# Antibody substitutions at an arginine-rich site on dihydroneopterin aldolase

A loop arginine of 7,8-dihydroneopterin aldolase stood out at this site, lying against tryptophan, leucine and phenylalanine from the starting antibody Fv. More arginines lined a nearby target helix. Nothing was tested at the bench, so all structures and effects on binding described here were computed.

Target: MDRITLTGVTAVGHHGVFDFERREGQPFVVDAVLYLDFAKAAESDDVRDTAHYGEVAQRITEWISGEPLNLIEALAVRIADSLLSEFRLEAVDVTVHKPQAPIEVPFGDVAVSVHRTRSDRRRDNADRDSSDRDNGERPAQGEAA

Starting Fv: VH: QVQLQESGPGLVKPSETLSLTCTVSGGSISDREWHWVRQAPGKGLEWLGVIGPGGYTKYNTPFTSRLTISVDTSKNQFSLKLSSVTAADTAVYYCARLSLEGFDHWGQGTLVTVSS VL: EIVLTQSPDFQSVTPKEKVTITCRASQSVKNYLHWYQQKPDQSPKLLIPHASKLESGIPSRFSGSGSGTDFTLTINSLEAEDAATYYCQQDYWLPFTFGQGTKLEIK

Folding the sequences together gives this model.
Amino acid sequence: MDRITLTGVTAVGHHGVFDFERREGQPFVVDAVLYLDFAKAAESDDVRDTAHYGEVAQRITEWISGEPLNLIEALAVRIADSLLSEFRLEAVDVTVHKPQAPIEVPFGDVAVSVHRTRSDRRRDNADRDSSDRDNGERPAQGEAA
Amino acid sequence: QVQLQESGPGLVKPSETLSLTCTVSGGSISDREWHWVRQAPGKGLEWLGVIGPGGYTKYNTPFTSRLTISVDTSKNQFSLKLSSVTAADTAVYYCARLSLEGFDHWGQGTLVTVSS
Amino acid sequence: EIVLTQSPDFQSVTPKEKVTITCRASQSVKNYLHWYQQKPDQSPKLLIPHASKLESGIPSRFSGSGSGTDFTLTINSLEAEDAATYYCQQDYWLPFTFGQGTKLEIK
């Protein structure tokens, strides 16, 4: 499947569990791979027929600098689901890097990667109520839909 | 179960701002996409726009300069403001929830008439 | 923008007959097409999400088929309560769009 790759979208965010992370912030770096069929865009040469990667980058920046979350896993999933919805992608890979994570041993980087598809969003609807779900045990946890 | 209810004035003067609120009960407004759809009398359905998780908004092209959708999580409500209205904006306005596969919950709809 | 064109615009139908309504998209929407029923003075009601899935609580006489650009809603044995306007809608690409509607009346 065709794809657009965004690398190194960087902004200051306040994600983390420590008070100093929430107060002071730190840089986060996000990579995204956007999966969509852009054959029409390649033919038409029209930005309206594809995902506008400048707008994608801006939305990623808004998530990084927005409401703080405890886990970069949660941030990665929220960015991925946001991109799927706002840009109507078939799938997206999102990697969130936290290079200044408060880890007491020497390290280079820590990152979380998620792969989300439009069909993976089915869990959001199942969190509320489902007659089919009442027939058996629910899986462990997941994001609500 | 989730229920949606539109509220707001039924009559708005031309050039003024149409303002509606959708109250969500039986579920949280967070983590979902919330939409406005309208239907002019005797006409079909027209998608207006969305507000989603993290507060992102998207508006149908004719409305990008006039439409604002916002959310108030403390009241479990989302709202529509449409500025500079004309008689062409007379319609029944619906709020709706998007599931992964279509609009599964709709409000009852509220008629807004734009007239002097 | 993806244009959805329904056919027919209007149909007068005898009870117990089979009714077929079509929706054609100006470009592929894959399976991201949904059917709604709207009775007079009521809100739209989701009938068939995702081209062919029957929504909970909808009678089995309703069915949907198709993918890509050509979609069909079928009512296998029309009942009087099925008199309504039917809309197709896509959420594959923004902006979301609806078909112009198909009004069914009972003869």

Residues were numbered sequentially along each chain.

## Heavy-chain R32Y and K58P

With heavy-chain R32Y in CDR-H1 and K58P in CDR-H2, the modelled interface deteriorated. The arginine had hydrogen-bonded to target N125, and the lysine had formed a salt bridge with target E55, which proline cannot do. The mutant could not be placed reliably, and neither substitution could be blamed alone.

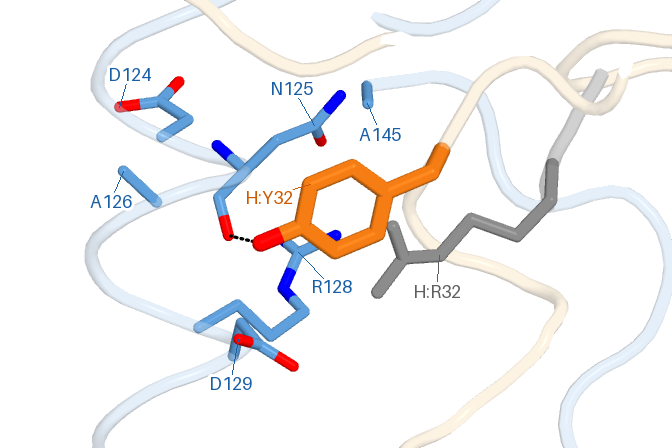
Heavy-chain R32Y near target N125, R128 and D129, with the old side chain gray, the new one orange and the target blue. Throughout, dashed lines are the polar contacts of just the one model drawn; the text follows the consensus of the predictions, so the two can differ.

## Heavy-chain Y56N and S99T

Heavy-chain Y56N in CDR-H2 with S99T in CDR-H3 was computed to be unfavorable. The tyrosine had rested against target E86, while the serine had no lasting partner. Losing the ring's broad surface may have mattered, but the new pose was too uncertain to tell.

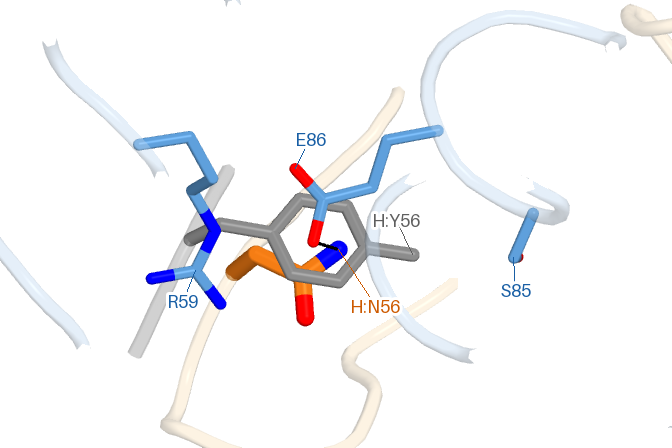
Heavy-chain Y56N beside target R59, S85 and E86.

## Light-chain Q27H and Y92R

The predicted effect of light-chain Q27H in CDR-L1 and Y92R in CDR-L3 was negative. The old side chains had hydrogen-bonded to target K40 and E90, respectively. No dependable pose emerged, though a new positive charge near target R118 may have been unwelcome.

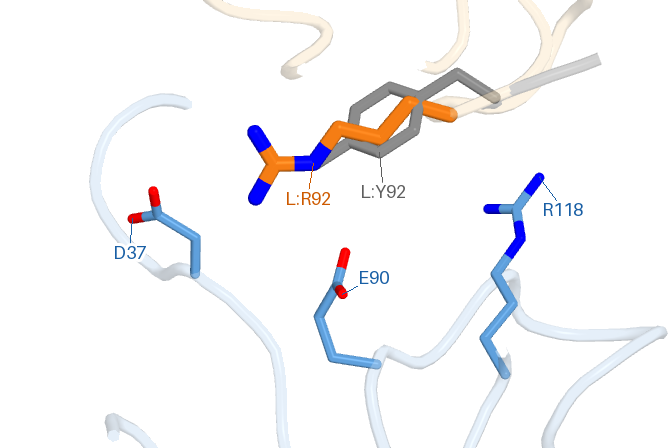
Light-chain Y92R with target D37, E90 and R118.

## Heavy-chain L100I and light-chain Y32F

The modelled interface deteriorated when heavy-chain L100I in CDR-H3 accompanied light-chain Y32F in CDR-L1. The leucine had leaned on target R122 and the tyrosine on target R118. Merely moving a branch and removing a hydroxyl left the binding geometry unresolved.

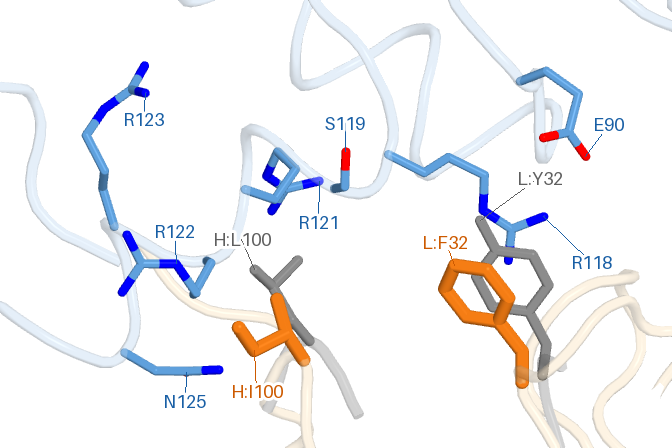
Heavy-chain L100I and light-chain Y32F, laid onto the earlier pose, near target E90, R118 and R122.

## Light-chain F96L

Light-chain F96L in CDR-L3 greatly improved the modelled interface, and this mutant replaced the start as the working design. Phenylalanine had pressed against target R88, whereas leucine only grazed it. Heavy-chain P53 and Y56 gained contacts with target S85, and the heavy-chain S30 backbone bonded to target R128, although light-chain Y92 lost its bond to target E90. The smaller side chain perhaps let the heavy chain settle closer.

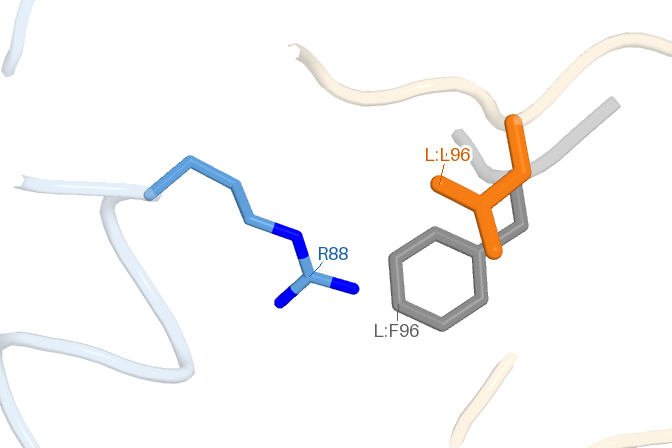
Light-chain F96L next to target R88.

## Light-chain Y32F

On its own, light-chain Y32F was computed to be strongly unfavorable. Tyrosine had lain against target E90 and R118, hydrogen-bonding to the glutamate. Phenylalanine met target S85 instead, in a shifted pose that cost CDR-H1 contacts with target R128. The hydroxyl probably helped hold the antibody in register.

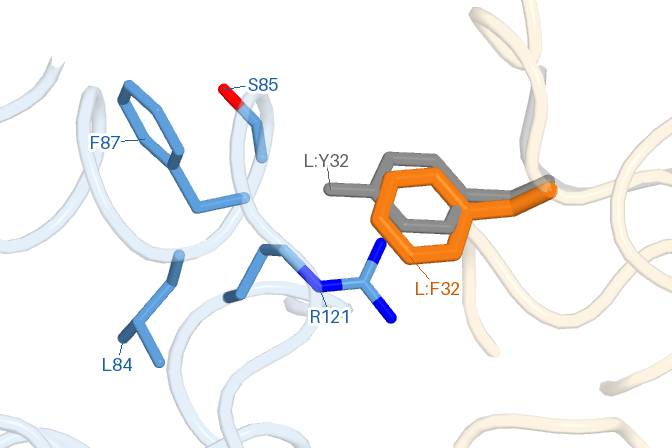
Light-chain Y32F near target L84, S85 and F87, with the old binder laid onto the new pose.

## Heavy-chain R32N

Heavy-chain R32N had a large negative predicted effect. Despite sitting near target R128, the arginine had hydrogen-bonded to target N125 and paired with D129. Asparagine scarcely reached N125, and heavy-chain S30 and P53 lost contacts too. A short, neutral amide apparently replaced neither the charge nor the packing surface.

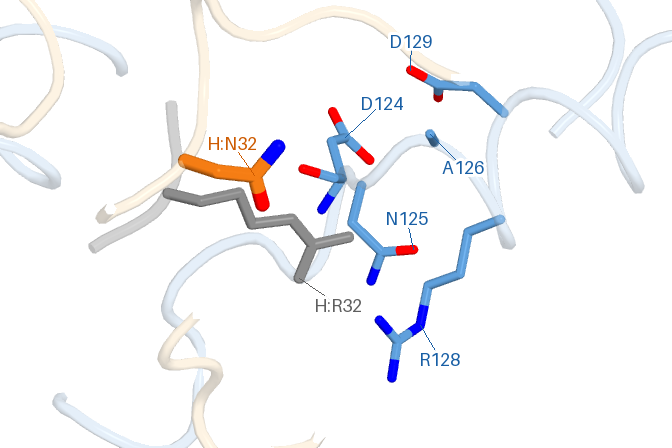
Heavy-chain R32N facing target N125, R128 and D129.

## Light-chain Y32W

The modelled interface deteriorated sharply with light-chain Y32W. Tryptophan kept contact with target R118 but left E90, bonding to the target S85 backbone in a different pose. The bulkier indole presumably could not present its donor where the hydroxyl had been.

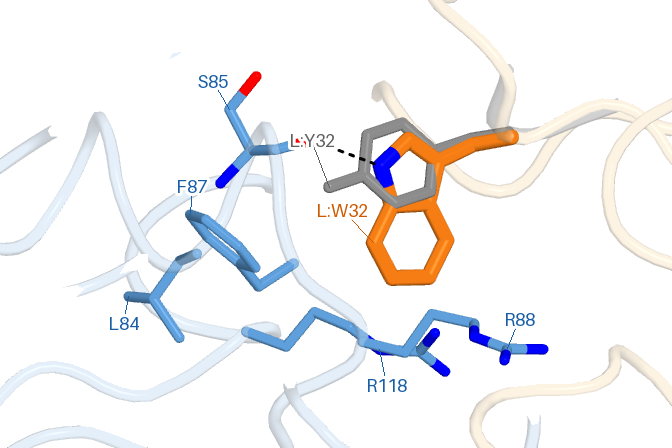
Light-chain Y32W near target S85, R88 and R118, with the old binder superposed on the new pose.

## Heavy-chain R32L and light-chain Y92F

Together, heavy-chain R32L and light-chain Y92F were computed to be about neutral and were not kept. Leucine gave up arginine's polar bonds but still lay against target N125. Phenylalanine made a backbone hydrogen bond to target R118, where tyrosine had made only glancing contact. Either feature might have offset the losses.

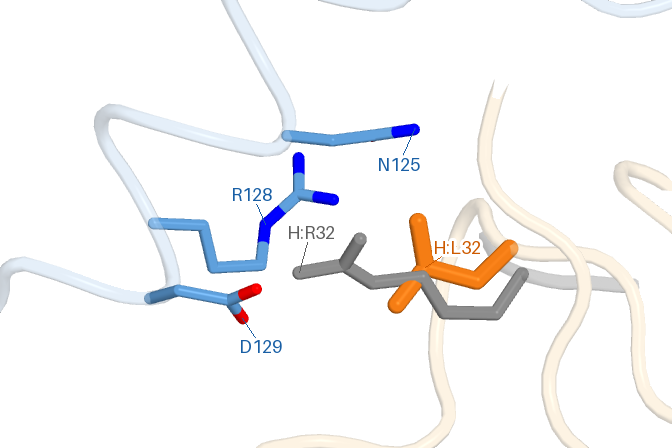
Heavy-chain R32L alongside target N125, R128 and D129.

## Heavy-chain L98S and light-chain K53T

The predicted effect of heavy-chain L98S in CDR-H3 with light-chain K53T in CDR-L2 was positive, and both entered the working design. The leucine had only brushed target R88, and neither the lysine nor the replacements touched the target consistently. Any benefit was probably indirect, as heavy-chain S99 came against target N125 and heavy-chain L100 traded target R122 for R88.

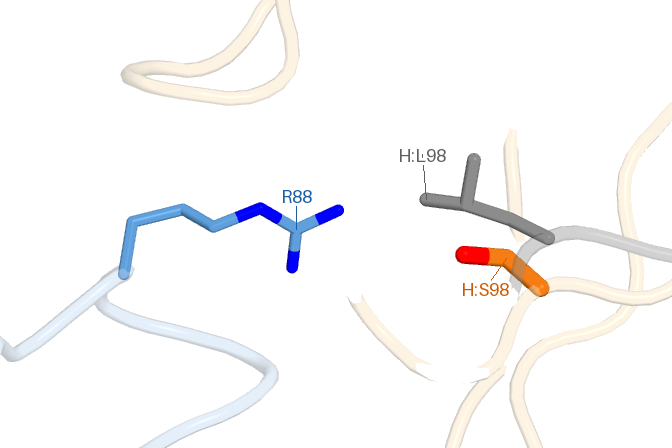
Heavy-chain L98S and target R88.

## Heavy-chain S28Q and E33H

Heavy-chain S28Q and E33H, both in CDR-H1, had little predicted effect and were left behind. Position 28 stayed uninvolved. Histidine exchanged glutamate's bonds to target S85 and R88 for packing on S85 and a hydrogen bond to E86. As the pose shifted, heavy-chain P53 gained target R59 and W63 while heavy-chain R32 lost target D129, seemingly an even trade.

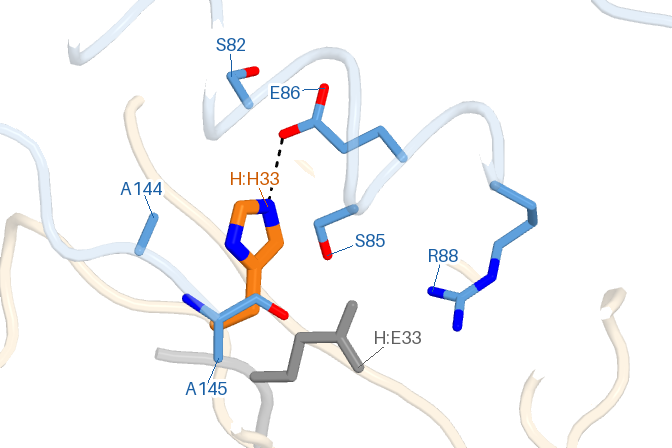
Heavy-chain E33H among target S85, E86 and R88.

## Heavy-chain G54M

In CDR-H2, heavy-chain G54M was computed to be unfavorable. Methionine settled against target W63, which glycine had hardly reached, but neighboring heavy-chain P53 lost its hold on target S82. Other contacts came and went, so disturbance of the loop was only a possible explanation.

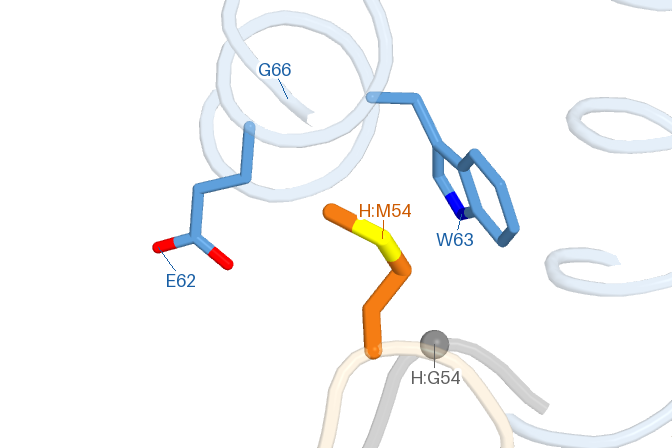
Heavy-chain G54M by target E62, W63 and G66.

## Heavy-chain S99H

Heavy-chain S99H was roughly neutral in the model, so the working design stood. Serine had contacted target N125, and the larger histidine reached R122 as well. The contacts did not explain why this brought no gain.

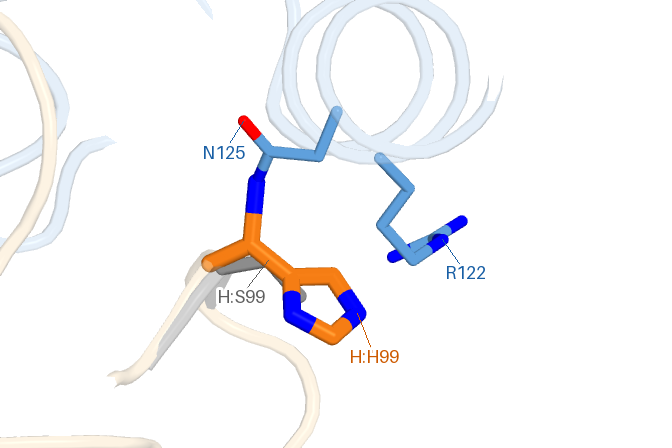
Heavy-chain S99H with target R122 and N125.

## Light-chain D91E and L94D

Light-chain D91E and L94D in CDR-L3 had a strongly negative predicted effect. The aspartate had formed salt bridges with target R88 and R118, while the leucine flanked R88. The mutant found no convincing placement. A longer acid may have spoiled the pairing geometry, or the arginine may have needed its nonpolar neighbor.

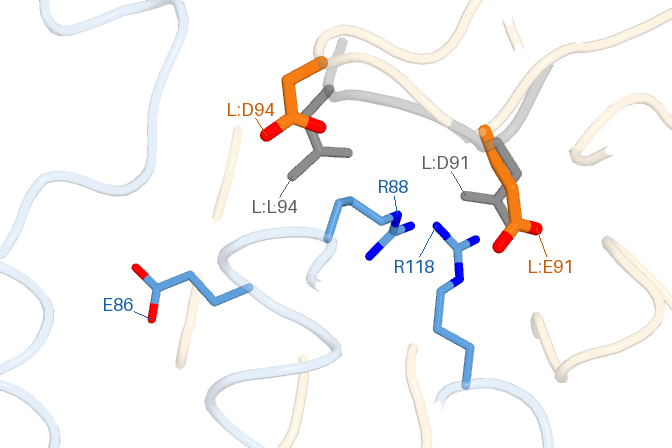
Light-chain D91E and L94D, overlaid on the earlier pose, near target E86, R88 and R118.

## Heavy-chain S99N and light-chain Y32E

The modelled interface held level with heavy-chain S99N and light-chain Y32E, and neither was retained. Asparagine touched target N125 more lightly than serine had. Glutamate forfeited tyrosine's bond to target E90 but paired with R118 and R122. That perhaps balanced other losses, including the salt bridge from light-chain D91 to target R88.

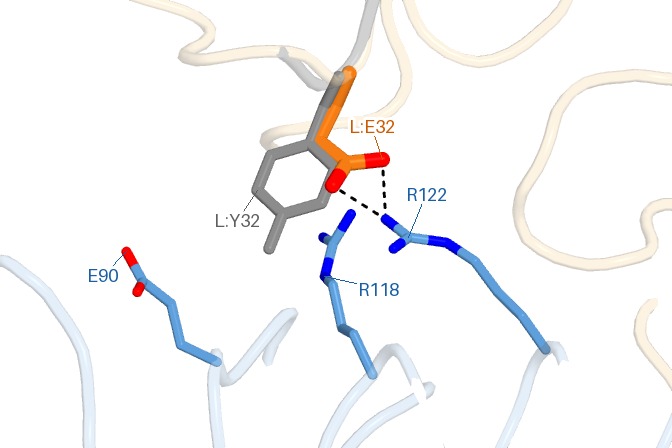
Light-chain Y32E amid target E90, R118 and R122.

## Heavy-chain R32E and K58Y

With heavy-chain R32E and K58Y, the modelled interface improved, and both joined the working design. Arginine had paired with target D129 while sitting near the like charge of R128. Glutamate instead formed salt bridges with target R121 and R128, and heavy-chain R97 took up contact with target N125. At position 58, the lysine had only skimmed the target and the tyrosine found no steady partner, so the charge reversal seemed the likelier cause, though it was never tried alone.

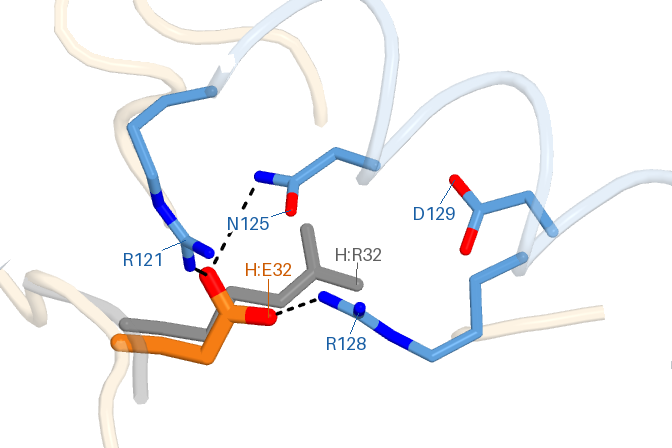
Heavy-chain R32E near target R121, N125, R128 and D129.

## Heavy-chain R97K and light-chain Y32K

Heavy-chain R97K in CDR-H3 with light-chain Y32K was computed to be unfavorable. The shorter heavy-chain lysine lost arginine's salt bridge to target D129. The light-chain lysine paired with target E90 but brought positive charge close to R118, where tyrosine had been neutral. Either could have been costly.

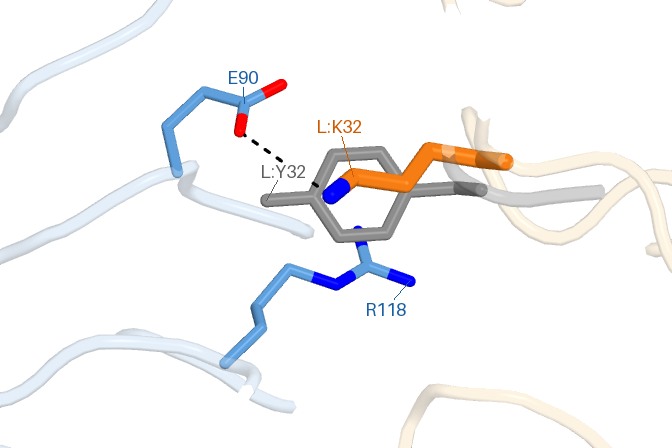
Light-chain Y32K beside target E90 and R118.

## The resulting design

The best design carried heavy-chain R32E, K58Y and L98S with light-chain K53T and F96L. Its interface was confidently modelled and computed to be far more favorable than that of the start.

Final Fv: VH: QVQLQESGPGLVKPSETLSLTCTVSGGSISDEEWHWVRQAPGKGLEWLGVIGPGGYTYYNTPFTSRLTISVDTSKNQFSLKLSSVTAADTAVYYCARSSLEGFDHWGQGTLVTVSS VL: EIVLTQSPDFQSVTPKEKVTITCRASQSVKNYLHWYQQKPDQSPKLLIPHASTLESGIPSRFSGSGSGTDFTLTINSLEAEDAATYYCQQDYWLPLTFGQGTKLEIK

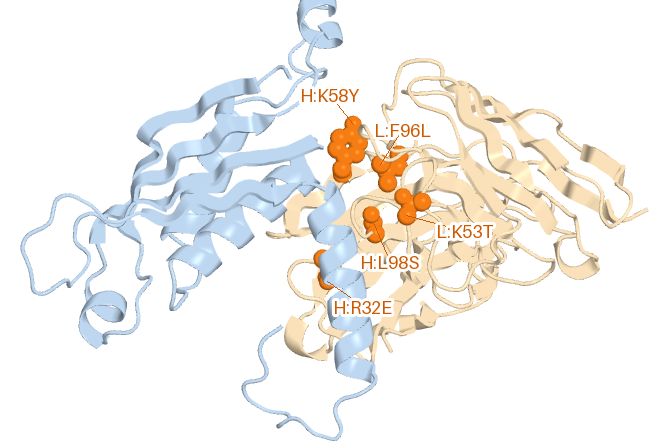
The whole final complex, with the target pale blue, the binder pale orange and side chains differing from the start as orange spheres.

## What the predictions favored

The predictions favored well-placed acids facing the target's arginines. Heavy-chain D31, E32 and E33 met target R78, R121, R128 and R88, heavy-chain E101 met target R122, and light-chain D91 met target R118. Positive charge belonged opposite acids, with heavy-chain R97 at target D129 and light-chain K30 at target D37 and E90.

Packing came from light-chain W93 and L94 around target R88, and from heavy-chain P53, Y56 and L100 around target S85. Light-chain position 96 strongly favored leucine over phenylalanine. Light-chain position 32 suited tyrosine, with glutamate tolerated in a paired mutant.

The clearest things to avoid were phenylalanine or tryptophan at light-chain 32, asparagine at heavy-chain 32, methionine at heavy-chain 54, and light-chain D91E combined with L94D. Even among so many arginines, an added acid did not guarantee better predicted binding, and side-chain shape appeared to matter alongside charge.